# Minibinder design against a DUF2513 domain-containing protein from the Rhizobium/Agrobacterium group

Target sequence: MTRDMALVRELLLRLETTEIDGPGGLLLTGSSPEVAVEGYRDDVIHYHLHLLDDAGFLMPLRIKKQPSISVTFRGLSWSGHEFLDSVRRKDVWDHTNAILKKAGGGTFEIAKAVAVAYISEQLSSQFGIALKK

Starting binder sequence: MSLTEQLIEAFEAIFEKLDAELERTLRELQEVDRRGGDERRARFLRRLAQRIFHRIYVVNQAIEALQ

A model of the two together, with the target as the first chain:
Amino acid sequence: MTRDMALVRELLLRLETTEIDGPGGLLLTGSSPEVAVEGYRDDVIHYHLHLLDDAGFLMPLRIKKQPSISVTFRGLSWSGHEFLDSVRRKDVWDHTNAILKKAGGGTFEIAKAVAVAYISEQLSSQFGIALKK
Amino acid sequence: MSLTEQLIEAFEAIFEKLDAELERTLRELQEVDRRGGDERRARFLRRLAQRIFHRIYVVNQAIEALQ
Repeated sequence: MTRDMALVRELLLRLETTEIDGPGGLLLTGSSPEVAVEGYRDDVIHYHLHLLDDAGFLMPLRIKKQPSISVTFRGLSWSGHEFLDSVRRKDVWDHTNAILKKAGGGTFEIAKAVAVAYISEQLSSQFGIALKK
Repeated sequence: MSLTEQLIEAFEAIFEKLDAELERTLRELQEVDRRGGDERRARFLRRLAQRIFHRIYVVNQAIEALQ
């Protein structure tokens, strides 16, 4: 199953506003209503929840004996917030995604770098500031 | 073995039962979701899974407090 960066962005957007009720956090699966994304199967969403956790975009669960099967949500981590902020705007994301697809994929670091470069170019054009000579 | 170690072992046994129960609950939820059309059952299983996880979290806190 391949990594879908558009789904990653959509999940982070939904998780940012997801309420956490009770200690230990919210238990999530690919079928959880909090992470439902139209056009994506539950198993694809489930796989991407694990990818977000593996990437360190979710706050780590601080317990010694981890359950054998689950993804828990206690909030976005610092790096999860930073990545989401870099690609939050739709125009930034559309530009970034188009470049990643043309390149045959990319990493979270490359996606963030492309997004920042696009924002910098817009700021230069919009405010008449020469960022590079 | 000390009394503290005996209590930790008892809590670890409780964890193992809760972990197995959580796994069964999540597998049943996956099956209900695959079939579709039974949203009330799916909602019940999600709430049950959440309760089991809360108990797992509490058991972890108890073990940590004994260490």

All structures were computed rather than measured, as was every verdict on whether a swap helped binding, hurt it or left it alone.

## F15L/D33S/A49L

F15L/D33S/A49L brought a large predicted loss against the starting design, the initial reference. On the binder's first helix, L15 kept target K65 but lost Q66, and S33 gave up the aspartate's hydrogen bond to target S31. On the second helix, L49 gained contact with target L27. No single swap could be blamed.

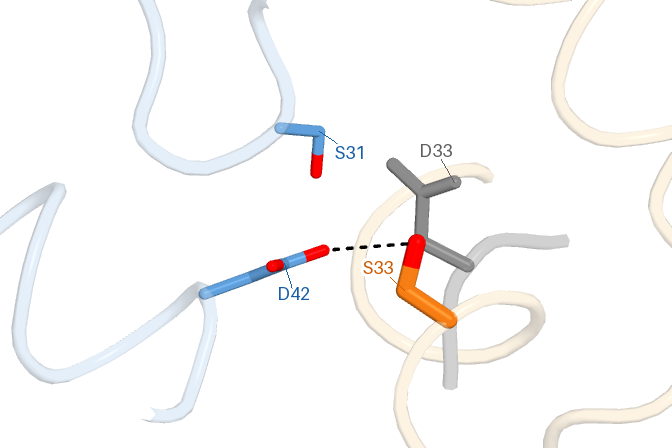
D33S is shown with target S31 and D42, with the old side chain gray, the new one orange and target residues blue. In every panel, a dashed line is a polar contact in that particular model; the text goes by what most predictions agree on, which may be fewer bonds.

## A49V

A49V was predicted to impair binding. Like the alanine, valine only grazed target L27, and it also brushed T29. Nearby, binder R46 lost target P33, and binder Q50 lost its hydrogen bond to the target G25 backbone. The branched side chain may have disturbed these neighbors.

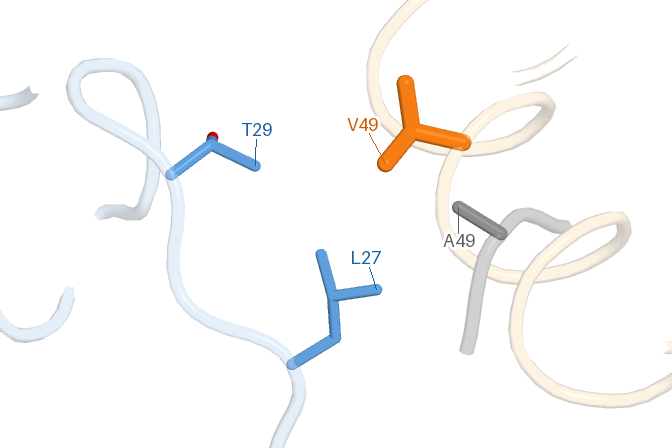
A49V is shown with target L27 and T29.

## Y57N

With Y57N, the modelled interface deteriorated sharply. The tyrosine, on the second helix, had lain against target P23, G24 and I63, whereas asparagine reached only P23. A short polar side chain probably could not replace the ring's cover over these loop residues.

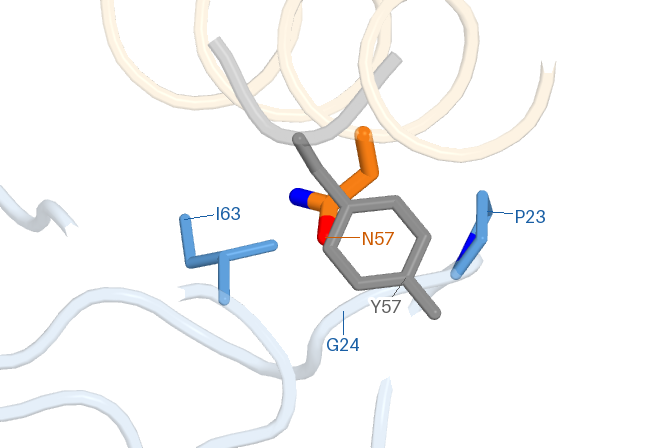
Y57N is shown with target P23, G24 and I63.

## L22W/D33N

The predicted effect of L22W/D33N was strongly negative. In the reference, these first-helix positions touched target L27 and hydrogen-bonded to target S31, respectively. The variant could not be placed reliably on the target, so crowding by tryptophan remained only a possible explanation.

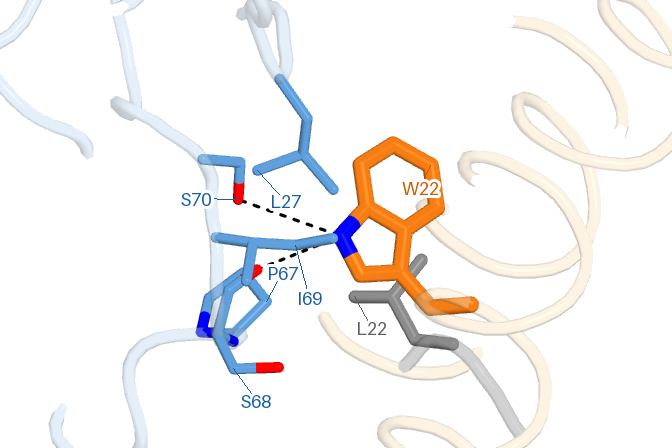
L22W is shown with target L27, P67, S68, I69 and S70.

## F15I

F15I was predicted to leave binding about the same, and was not kept. Phenylalanine had rested against target K65 and Q66, while isoleucine made no lasting contact. New contacts farther along the helix, including binder L22 with target P67, may have compensated.

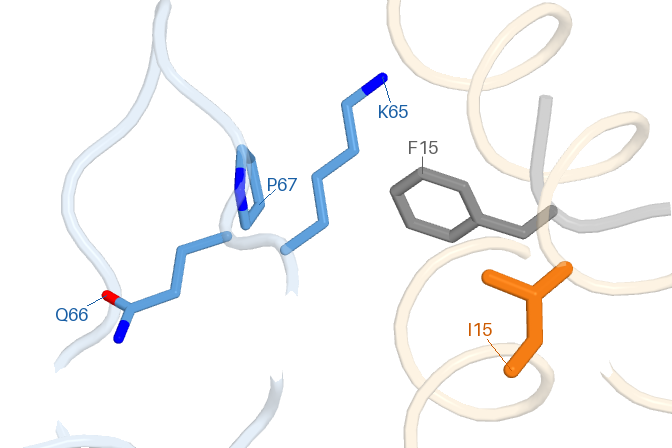
F15I is shown with target K65, Q66 and P67.

## R27E

R27E gave a predicted gain and became the reference. This first-helix arginine had no consistent partner, but glutamate settled against target I69. Binder D19 also formed a salt bridge with target K65, although binder E23 lost I69. The charge reversal may have suited this lysine-bearing target loop, though E27 itself made no salt bridge.

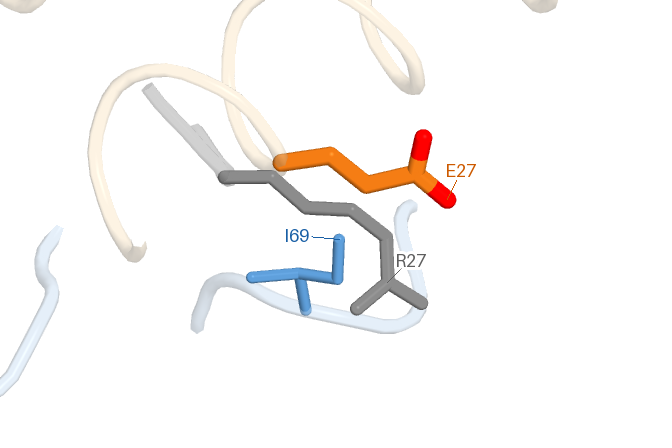
R27E is shown with target I69.

## F15V/L22Q/Y57R

F15V/L22Q/Y57R was predicted to impair binding severely. Binder F15 had contacted target K64 and K65, L22 had met L27 and P67, and Y57 had covered P23, G24, L61 and I63. No trustworthy binding arrangement emerged, perhaps because so much nonpolar surface was removed at once.

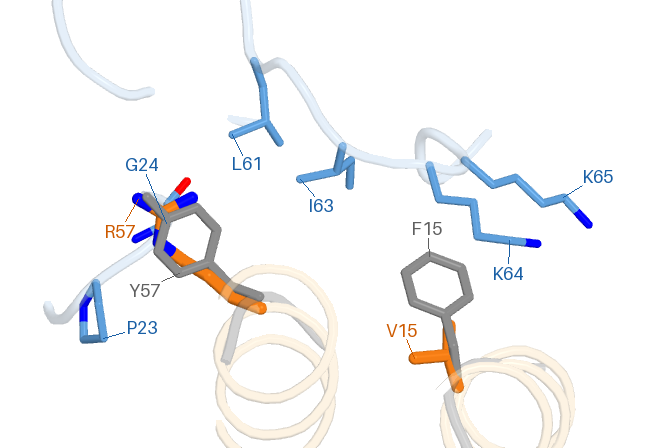
Y57R and F15V are shown with target P23, G24, L61, I63, K64 and K65, with the variant laid onto the earlier design's pose.

## E16D/D19F

The modelled interface improved with E16D/D19F, and both swaps entered the reference. On the first helix, E16 had lacked a stable partner, while D16 formed salt bridges with target K64 and K65. F19 surrendered the aspartate's bridge to K65 but lay along target K65, Q66 and P67. The pair seemed to divide the work, with the acid meeting the lysine charges and the ring covering the loop.

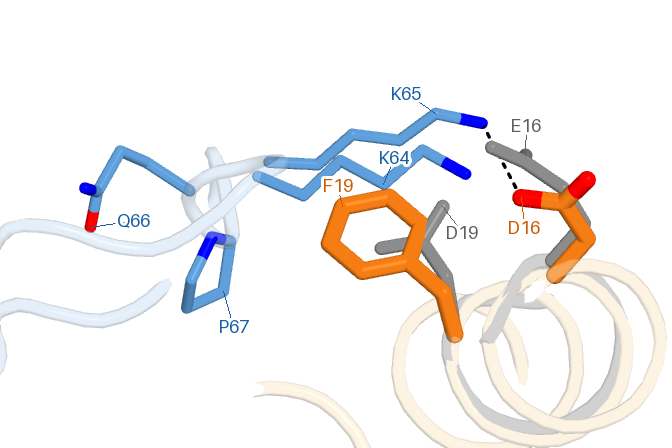
D19F and E16D are shown with target K64, K65, Q66 and P67.

## D16E/F19N/E27R

A predicted loss followed D16E/F19N/E27R. Restoring glutamate at binder position 16 removed the salt bridges to target K64 and K65, and N19 only skimmed K65. Binder R27 still touched target I69, which pointed toward the lost bridges or ring as the cause, though charge at 27 could also have mattered.

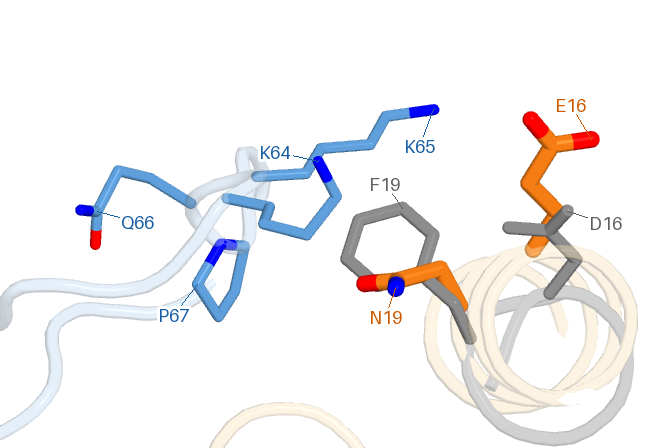
F19N and D16E are shown with target K64, K65, Q66 and P67.

## L26R

For L26R, the predicted effect was heavily negative. This first-helix leucine had nestled against target I69 and S70. Arginine hydrogen-bonded to S70 instead, and neighboring binder E27 lost I69. A polar bond was apparently poor compensation for nonpolar contact here.

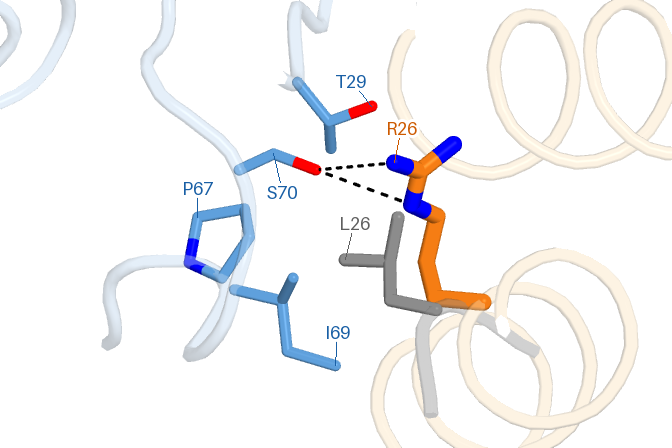
L26R is shown with target T29, P67, I69 and S70.

## R46N/Q50L

R46N/Q50L made the modelled interface much worse. On the second helix, R46 had hydrogen-bonded to target S31 and leaned on P33, whereas N46 bonded to T29. Binder Q50 had hydrogen-bonded to the backbone of target G25 and L27 and touched target L26. Leucine, whose side chain cannot make such bonds, scarcely reached L27. Either swap could have been costly.

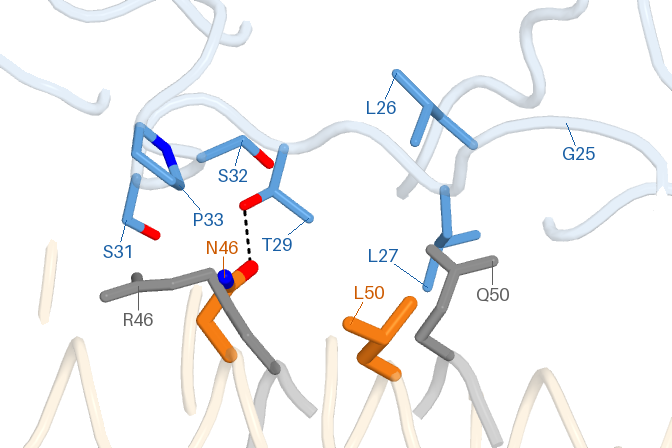
R46N and Q50L are shown with target G25, L26, L27, T29, S31, S32 and P33.

## F53W

The predicted effect of F53W was roughly neutral, and the reference stood. This second-helix ring sat among target G24, L27, L61, I63 and T72. Tryptophan hydrogen-bonded to the G24 backbone and extended to Q66 and P67. However, binder Y57 lost target I63 and binder E23 lost its bond to target S68, possibly cancelling the benefit.

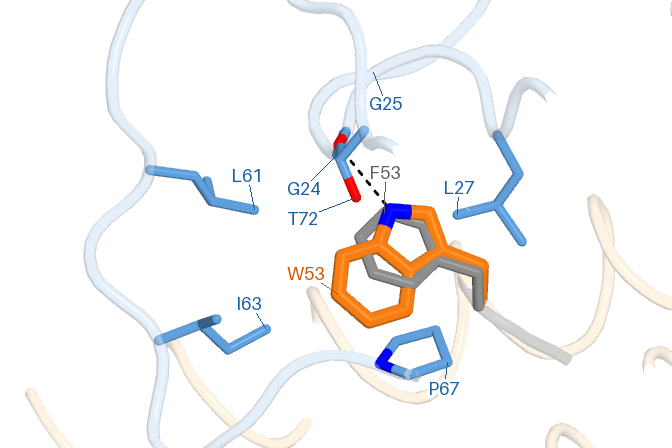
F53W is shown with target G24, G25, L27, L61, I63, P67 and T72.

## E12D/I14E/F53W

E12D/I14E/F53W was predicted to improve binding, and all three swaps were carried forward. On the first helix, D12 preserved the salt bridge to target K64, and position 14 stayed out of regular contact. W53 again bonded to the target G24 backbone and reached P67, while binder F15 gained target I63. Since F53W alone had been neutral, the gain presumably needed one or both acidic swaps, but the contacts did not show why.

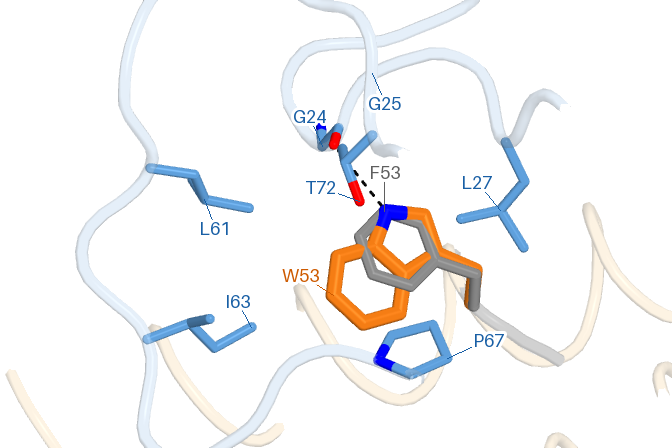
F53W is shown with target G24, G25, L27, L61, I63, P67 and T72.

## F19N

On its own, F19N produced a predicted loss. The ring's contact with target K65, Q66 and P67 shrank to a glancing touch on K65, and binder D16 lost its salt bridge to that lysine. This suggested that the ring both covered the loop and helped position it for charge pairing.

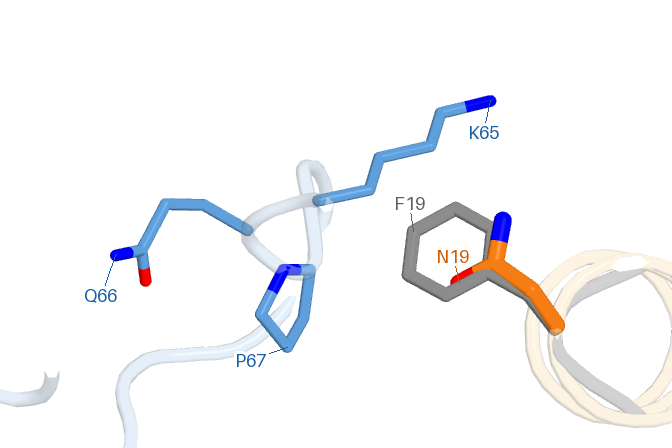
F19N is shown with target K65, Q66 and P67.

## R46N/E64M

R46N/E64M was predicted to impair binding greatly. Binder N46 lost the arginine's hold on the target S31 backbone and P33, and hardly reached S32. Near the end of the second helix, M64 made fuller contact with target R62 than glutamate had. R46N had now featured in two large predicted losses, which cast suspicion on it, although it was never tested alone.

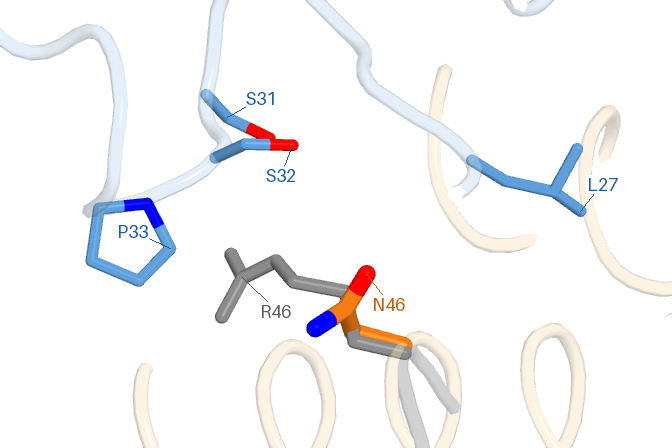
R46N is shown with target L27, S31, S32 and P33.

## A49S

A49S left predicted binding essentially unchanged and was not adopted. Serine made the same faint contact with target L27 as alanine. Given the earlier result with valine, small size seemed to matter more than polarity here.

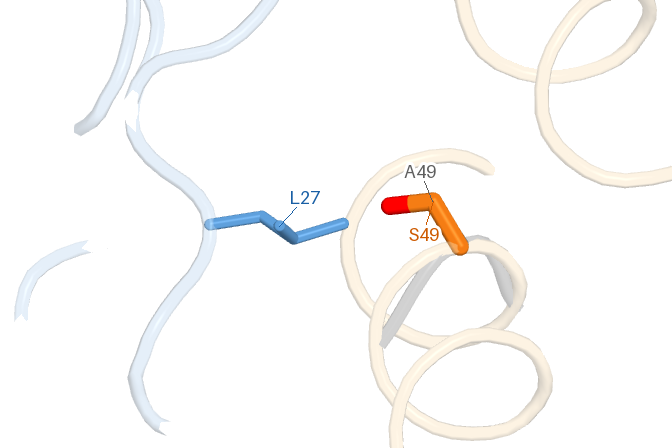
A49S is shown with target L27.

## The final design and what the predictions favored

The best design overall carried E12D/I14E/E16D/D19F/R27E/F53W. It showed a large predicted gain over the start, and its interface was modelled with confidence.

Final binder sequence: MSLTEQLIEAFDAEFDKLFAELERTLEELQEVDRRGGDERRARFLRRLAQRIWHRIYVVNQAIEALQ

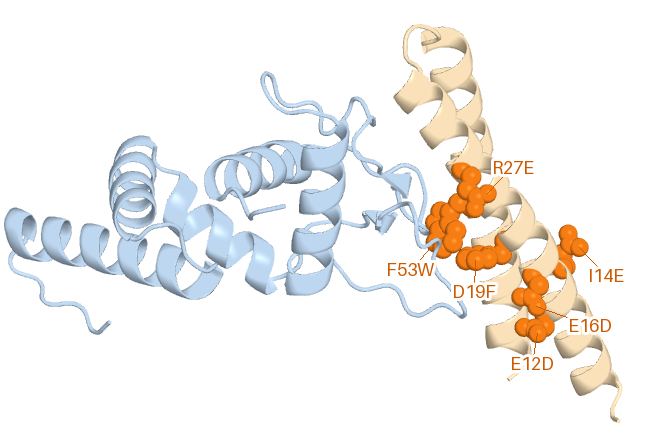
The whole final complex is shown with the target pale blue, the binder pale orange and the side chains that differ from the start as orange spheres.

Along the binder's first helix, the predictions favored acids at 12 and 16 facing target K64 and K65, and an aromatic ring at 19 over target K65 to P67. They also favored leucine at 26 and glutamate at 27 beside target I69. Position 15 tolerated isoleucine in an early design. Binder L22, against target L27 and P67, and D33, bonded to target S31, were replaced only alongside other swaps, always with large predicted losses.

On the second helix, the predictions favored tyrosine at 57 over target P23, G24 and L61, and phenylalanine or tryptophan at 53 among target L27, L61, I63 and T72. Position 49 was best kept small. With less direct evidence, they supported a long arginine at 46 to reach target S31 and P33, and glutamine at 50 to bond with the target G25 and L27 backbone.

The clearest swaps to avoid were asparagine at binder positions 19 or 57, arginine at 26 and valine at 49. Trading an established nonpolar contact for a polar side chain was repeatedly predicted to weaken binding.